Side chains at the interface of a minibinder and a Nocardia YbaB/EbfC protein

The target was a YbaB/EbfC family DNA-binding protein from Nocardia: MSIHPDVQAALDSARELRHRIADMRERIDDVRARRPSPGGTVIPEVDAMGRLTSLYLSPGTVDRFTSAELATEIMAAIRESTQDAARQYQAIMETVITEHAEPDGAADGREPAGVPEAVR

The starting design was a 65-residue minibinder: SRAALKRRILKKLENNEIPIIDVSASEPPETVIIIAEAAKEDPKKKAKKGEPPPARTFKYRQKDN

Modelled complex:
């Protein structure tokens, strides 16, 4: 590996890209959205993948609603939380693009990360 | 049978295999319906004497071990 500056620059660039991908993955993995149902009776927690990671039911909610009504309340809150999680994900992607816009490769539009499919 | 399906979904949730909830449908998906039914049947939600039922929190997050 005593060959020269072009190889060293490529290794440095690969390391930097790896760190940026890891940082982006951490930010995405930390996304949580918690949007209440219209009545405030249900608050789910949803991650960037759309998984339901937690569900809060306020006091009396279980006894007040039938199963069908409760399912409707939960689903309404999940829809809102999923939209919020998607907005958080999109903000992470826009921040990464803006902070790390590359003069040479930024216009290419062929980012190697698989994250763009989750946005689209 | 519905009881068997419900048991499978609840067991998946307990084993940290939380499904992705499809929000594009106009009706709640089966997973959400079963979560609602399980919440109403949970025997651990018995109210304390003389007090209203407490709030419920269910955790479905996968554990790292």
């Amino acid at each position: 590996m005593s060959i020269h500056p072009d190889v060293q620059a490529a290794l440095d660039s690969a390391r930097e890209l790896r760190h940026r991908i890891a940082d982006m993955r951490e930010r995405i993995d930390d996304v949580r959205a918690r949007r209440p149902s219209p009545g405030g009776t249900v608050i789910p927690e949803v991650d960037a993948m759309g998984r339901l990671t937690s569900l809060y039911l306020s006091p009396g909610t279980v006894d007040r609603f039938t199963s069908a009504e409760l399912a409707t309340e939960i689903m309404a809150a999940i829809r809102e939380s999923t939209q919020d999680a998607a907005r958080q994900y999109q903000a992470i992607m826009e921040t990464v693009i803006t902070e790390h816009a590359e003069p040479d490769g930024a216009a290419d539009g062929r980012e190697p990360a698989g994250v763009p499919e989750a946005v689209r | 049978s519905r009881a068997a399906l419900k048991r499978r979904i609840l067991k998946k949730l307990e084993n940290n295999e939380i499904p992705i909830i499809d929000v594009s449908a106009s009706e709640p998906p089966e997973t959400v319906i079963i979560i609602a039914e399980a919440a109403k049947e949970d025997p651990k939600k018995k109210a304390k004497k003389g007090e209203p039922p407490p709030a419920r929190t269910f955790k479905y997050r996968q554990k790292d071990n």

The site combined a target strand, T53 to L57, with a helical surface bearing L70, A71, I74 and M75, linked by the stretch around V62. The binder began with its second strand paired to that target strand and its second helix against the helical surface.

All structures and mutation effects here were inferred from computer predictions, not measured. Each round applied several mutations to the best design so far, called the reference.

In round 1, under V32I+A36Y+E37S, predicted binding was far worse than for the starting design. Binder V32 and A36 had fitted against the target helix around A71, where a tyrosine may have been too bulky. The variant could not be placed reliably, so its own contacts were unknown.

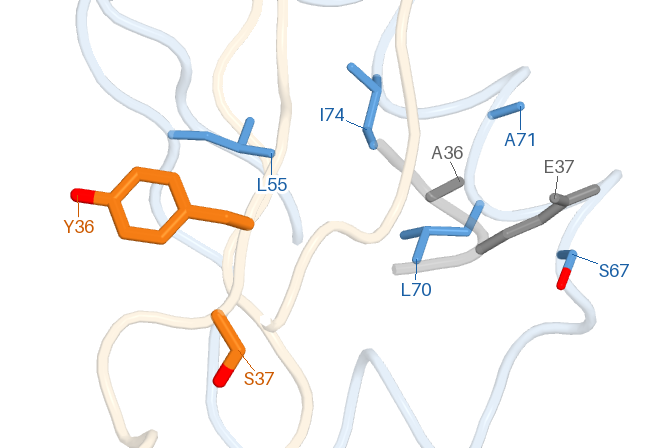
A36Y+E37S overlaid on the reference pose near target S67, L70, A71 and I74, with old side chains gray, new ones orange and target residues blue. These views use one predicted model apiece and draw its polar contacts as dashes; the text goes by what most predictions agree on, which may be fewer bonds.

Round 2 tried P19V+E27D+K40E, and the computed verdict was a badly impaired binder. Binder K40 had hydrogen-bonded to the backbone of target V62 and F65. Glutamate cannot donate such bonds, which offered a plausible explanation, though no dependable complex emerged to confirm it.

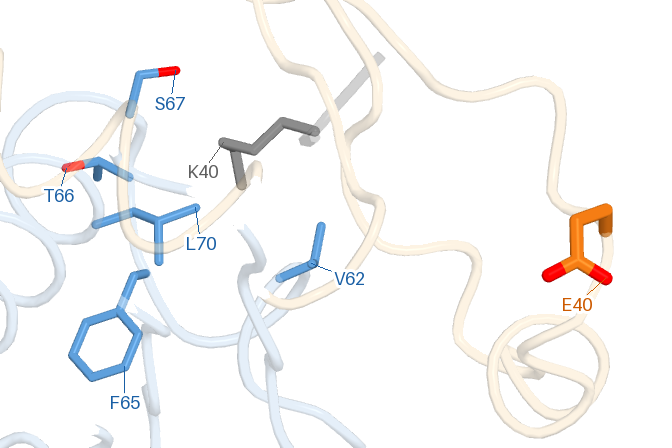
K40E overlaid on the reference pose beside target V62, F65, T66 and S67.

Incorporating I18W+V32N+A55Q in round 3 was predicted to reduce affinity sharply. All three binder positions had touched the target, and the new arrangement was uncertain. One suspect was the polar asparagine, replacing a valine that had rested on nonpolar target A71 and I74.

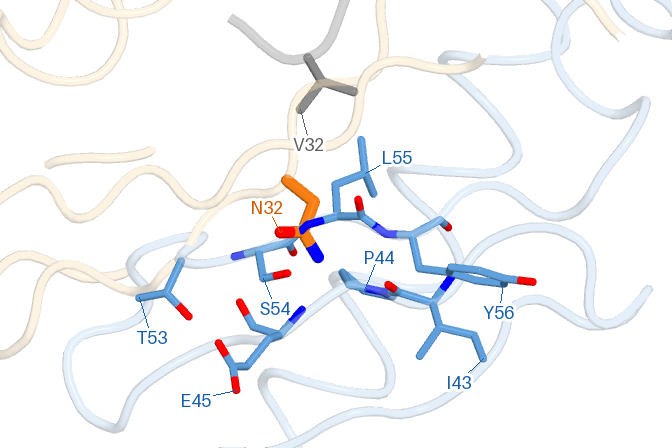
V32N overlaid on the reference pose, with target I43 to E45 and T53 to Y56.

The V23I+P52K+Y60F variant of round 4 was expected to bind far less tightly than the reference. Binder V23 had met target M75, R79 and T82, while binder Y60 lay along target L52 to S54. Both substitutions were conservative and binder P52 had no lasting contact, so without a trustworthy pose the loss went unexplained.

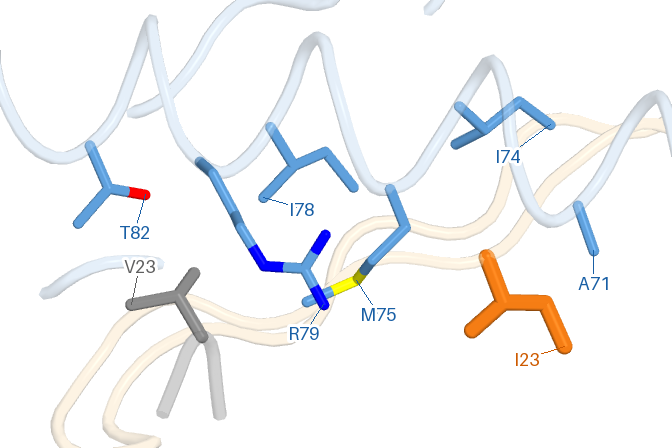
V23I overlaid on the reference pose near target M75, I78, R79 and T82.

In round 5, V23M+E27I+F58H was modelled as a strongly affinity-reducing change. Binder F58 had leaned on target L55 and L57, which probably suited a more polar histidine poorly. The longer side chain at binder position 23 could also have interfered, but the model was too uncertain to tell.

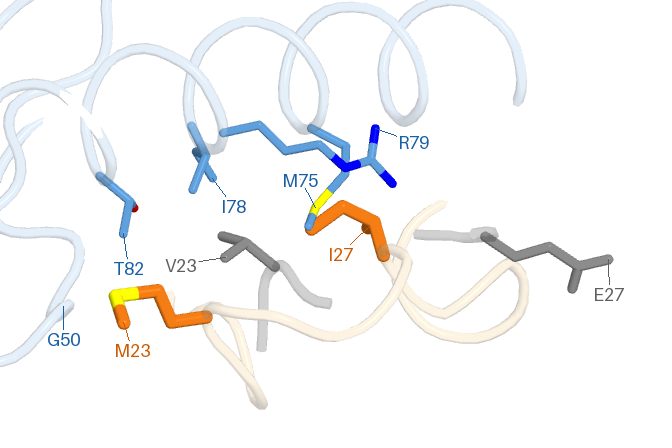
V23M+E27I overlaid on the reference pose near target M75, I78, R79 and T82.

The predicted binding call for I33V+E37D+A39Q in round 6 was a large loss. These binder positions had only grazed the target, and no convincing pose remained. Binder A39 had faced target L57, V62 and L70, a greasy setting that may have disfavored glutamine's amide.

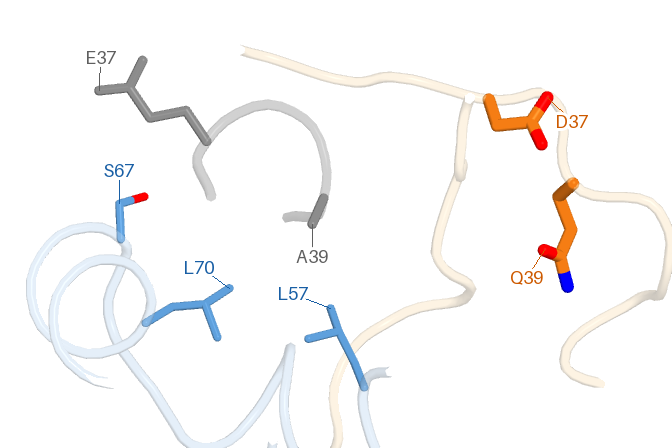
A39Q+E37D overlaid on the reference pose near target L57, S67 and L70.

Under I20K+I33T+R61A in round 7, predicted binding was about the same, and the reference stayed. Binder K20 touched target G50 as isoleucine had, and binder T33 still skimmed target A71. Shortening binder R61 removed only a marginal contact with target T53, suggesting that these side chains contributed little.

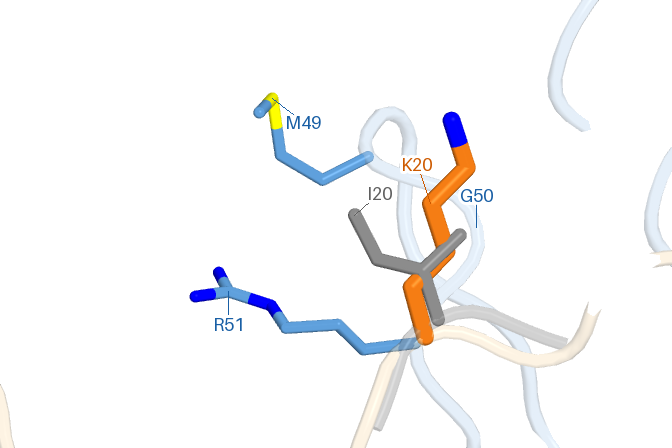
I20K beside target M49, G50 and R51.

For I18H+E37R+F58I in round 8, the computed verdict was a much poorer binder. Binder I18 had contacted target R51 and L52, and binder F58 had covered the target strand's leucines. Losing either fit might have mattered, but the variant gave no reliable geometry to inspect.

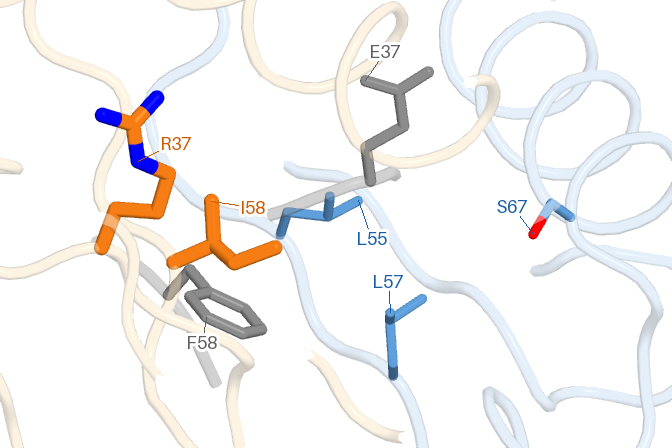
F58I+E37R with target L55, L57 and S67.

Adding A25F+I33W+P53K in round 9 was predicted to cut affinity steeply. Binder A25 had made a backbone hydrogen bond to target R79, and binder I33 had brushed target A71. Large rings may have crowded these spots, although the new contacts could not be established.

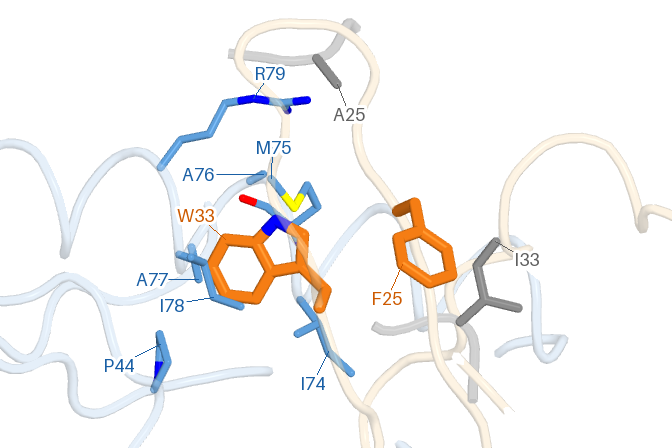
I33W+A25F overlaid on the reference pose, with target P44 and I74 to R79.

The P43T+R56Y+Y60F variant of round 10 was expected to bind far more tightly, and it became the reference. Binder Y56 kept arginine's backbone bond to target L57 and also reached target V62. Binder T43, where proline had made no steady contact, now met that valine too, as did binder A39. Binder F60 stayed paired with target T53 but let go of target S54.

Covering the nonpolar target V62 from both helix and strand plausibly drove the gain, though no mutation was tested alone. Y60F had also appeared in round 4, a reminder that a losing combination does not condemn each member.

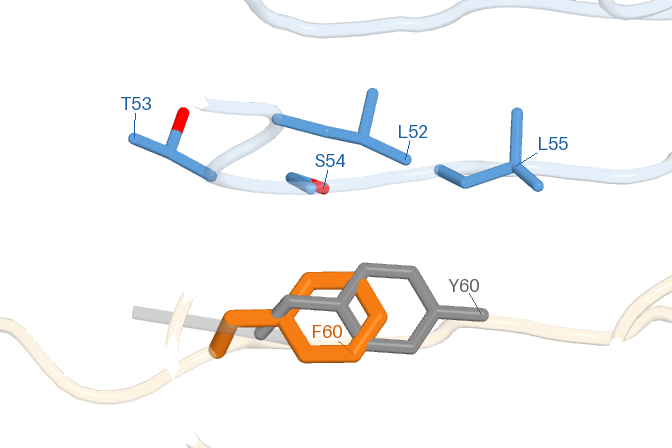
Y60F beside target L52, T53, S54 and L55.

In round 11, P19W+A36L+A39M was computed to be a strongly affinity-reducing change. Binder L36 and M39 extended to target I74 and L57 respectively, but binder W19 lost proline's backbone bond to target L52, and binder I21 lost its bond to target G50. The larger helix residues may have disturbed the fit even while touching more of the target.

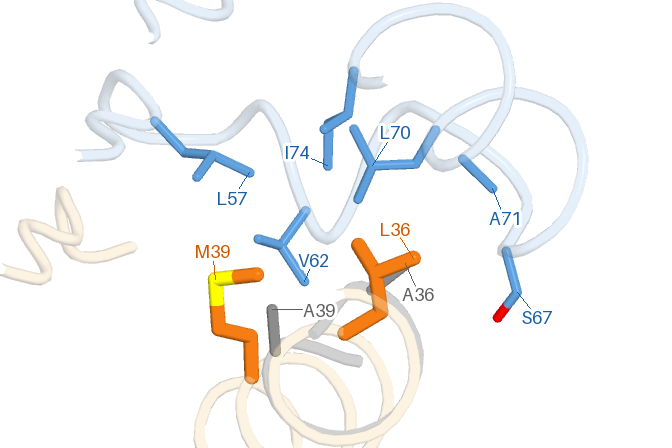
A36L+A39M among target L57, V62, L70, A71 and I74.

The predicted call for I18F+P29V+K59G in round 12 was a gain, and all three were carried into the new reference. Binder F18 gave up isoleucine's contacts with target R51 and T53, binder V29 met target M75 as proline had, and binder G59 only grazed target T53.

Elsewhere, binder I35 and F60 both reached target L55, while binder P19 and I21 lost their backbone bonds to the target. Better burial of that leucine may have outweighed the losses, but the contacts did not reveal which mutation was responsible.

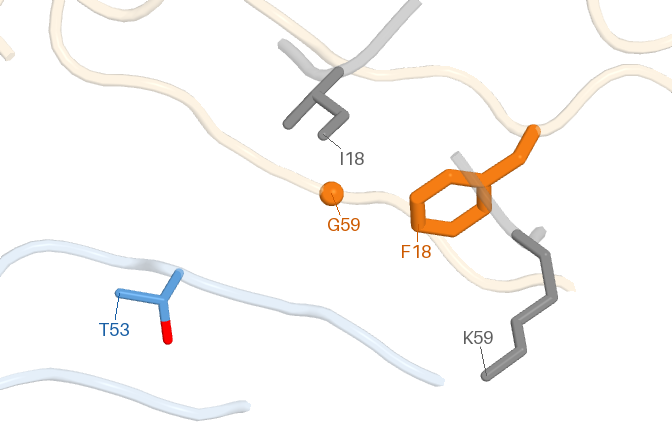
I18F+K59G near target T53, with the old binder overlaid on the new pose.

Under E37N+Y56W+F58W in round 13, predicted binding was far worse. Binder N37 and W58 added hydrogen bonds to target S67 and S54 respectively. However, binder W56 missed target V62, and binder I35 left target L55. The tryptophans apparently preserved strand pairing while spoiling the nonpolar fit around it.

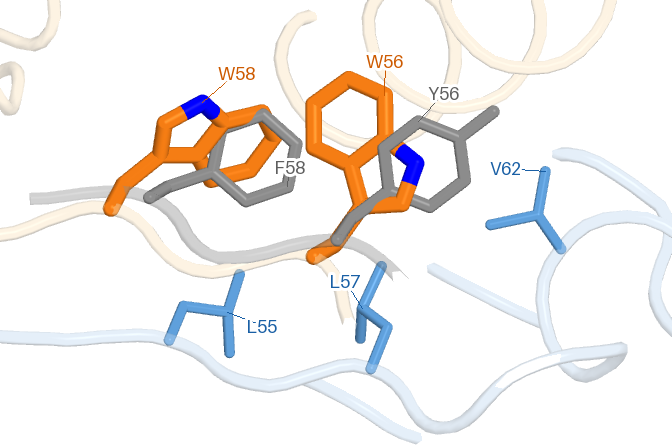
Y56W+F58W against target L55, L57 and V62.

Round 14 tested Y56L+F58L+F60Y, and the modelled verdict was a severely impaired binder. The strand's backbone bonds survived, but the pose shifted. Binder L56 fell short of target V62, and binder Y60 retained only target T53 from the stretch phenylalanine had covered. Pairing the backbones seemed insufficient without well-matched side chains.

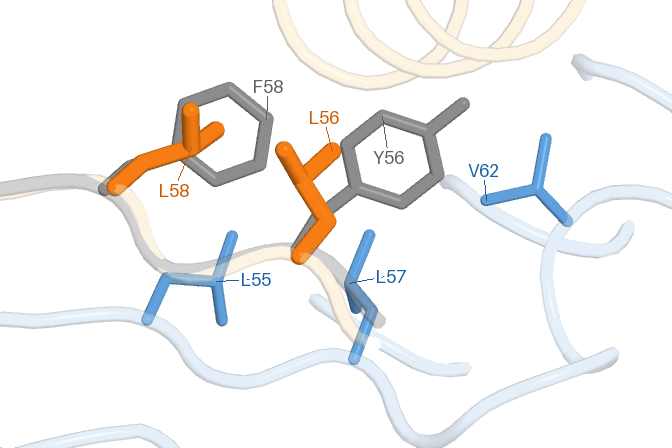
Y56L+F58L against target L55, L57 and V62.

Incorporating F58M+F60A+N65Y in round 15 was predicted to lower affinity greatly. Binder M58 kept its contacts with target L55, and binder position 65 stayed clear of the interface. Binder A60 lost both the ring's broad contact and the backbone bond to target T53, making it the likeliest cause.

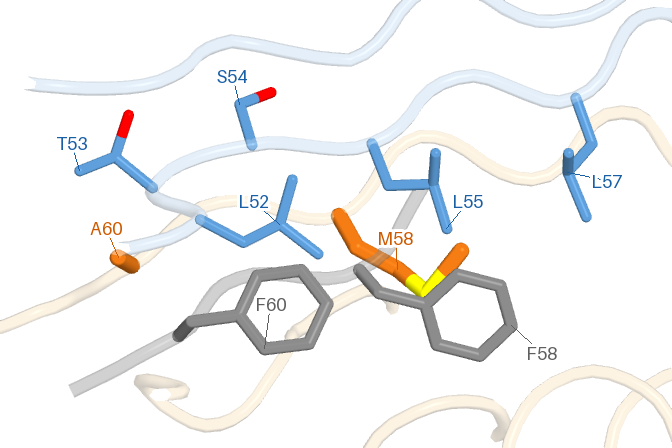
F58M+F60A along target L52 to L55 and L57.

The A4K+T31V+I33E variant of round 16 was expected to bind about as well as the reference, which was retained. Binder positions 4 and 31 had no persistent target contact before or after. Binder E33 only skimmed target A71, presumably leaving its charge exposed to water.

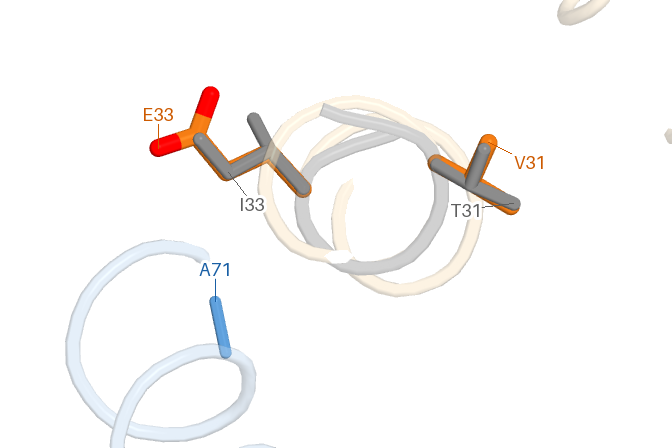
I33E+T31V with target A71.

In round 17, T43I+Y56L+F60H was modelled as a heavily affinity-reducing change. Binder I43 still touched target V62, but binder L56 kept only its backbone bond to target L57, and binder H60 disengaged. The pose moved and binder F18 settled along target L52 to S54, apparently without making up for the lost ring contacts.

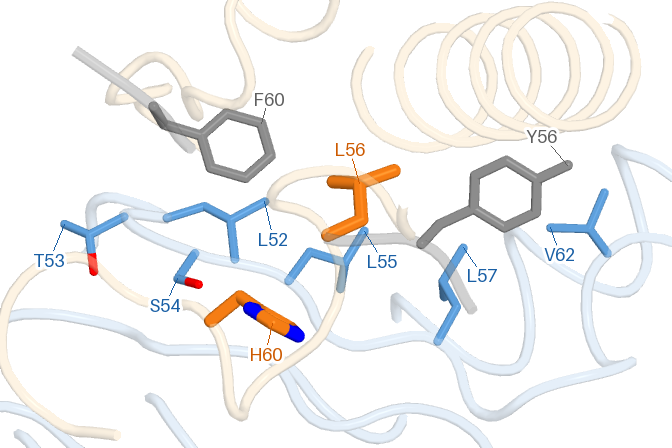
Y56L+F60H with target L52 to L55, L57 and V62.

The best design overall came from round 12. It carried I18F+P29V+P43T+R56Y+K59G+Y60F, had a confidently modelled interface and ranked far above the start in predicted binding.

Its sequence was: SRAALKRRILKKLENNEFPIIDVSASEPVETVIIIAEAAKEDTKKKAKKGEPPPAYTFGFRQKDN

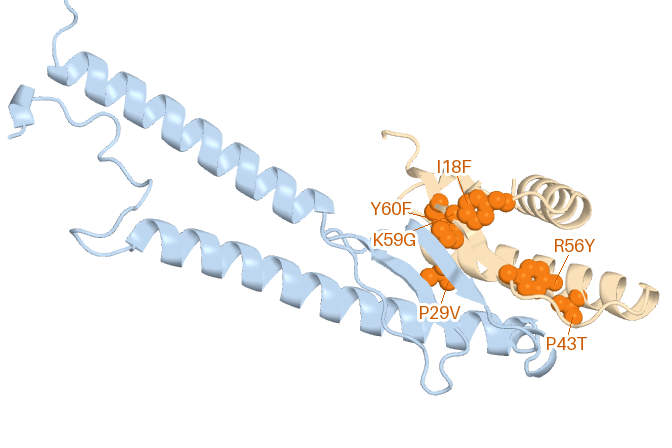
The whole final complex, with the target pale blue, the binder pale orange and side chains that differ from the start as orange spheres.

For this target, the predictions favored a binder strand that paired with the backbone of target T53, L55 and L57 and covered it with aromatic side chains. Binder Y56 bridged target L57 and V62, binder F58 sat on target L55, and binder F60 spanned target L52 to L55. Every combination that replaced members of this trio ranked far lower, whether with larger rings or smaller side chains.

On the binder helix, they favored compact, mostly nonpolar residues: V29, V32 and A36 against the target helix, I35 on target L55, and A39 and T43 around target V62. Binder K40 supplied a hydrogen-bond donor for the backbone of target V62 and F65. Binder positions 4, 20 and 33 appeared to tolerate charge.

Because mutations always came in groups, the cautions remained inferences. The predictions favored avoiding bulk at binder positions 36 and 39, a polar residue at 32, an acid at 40, and changes that uncovered target L55 or V62, even when they added hydrogen bonds.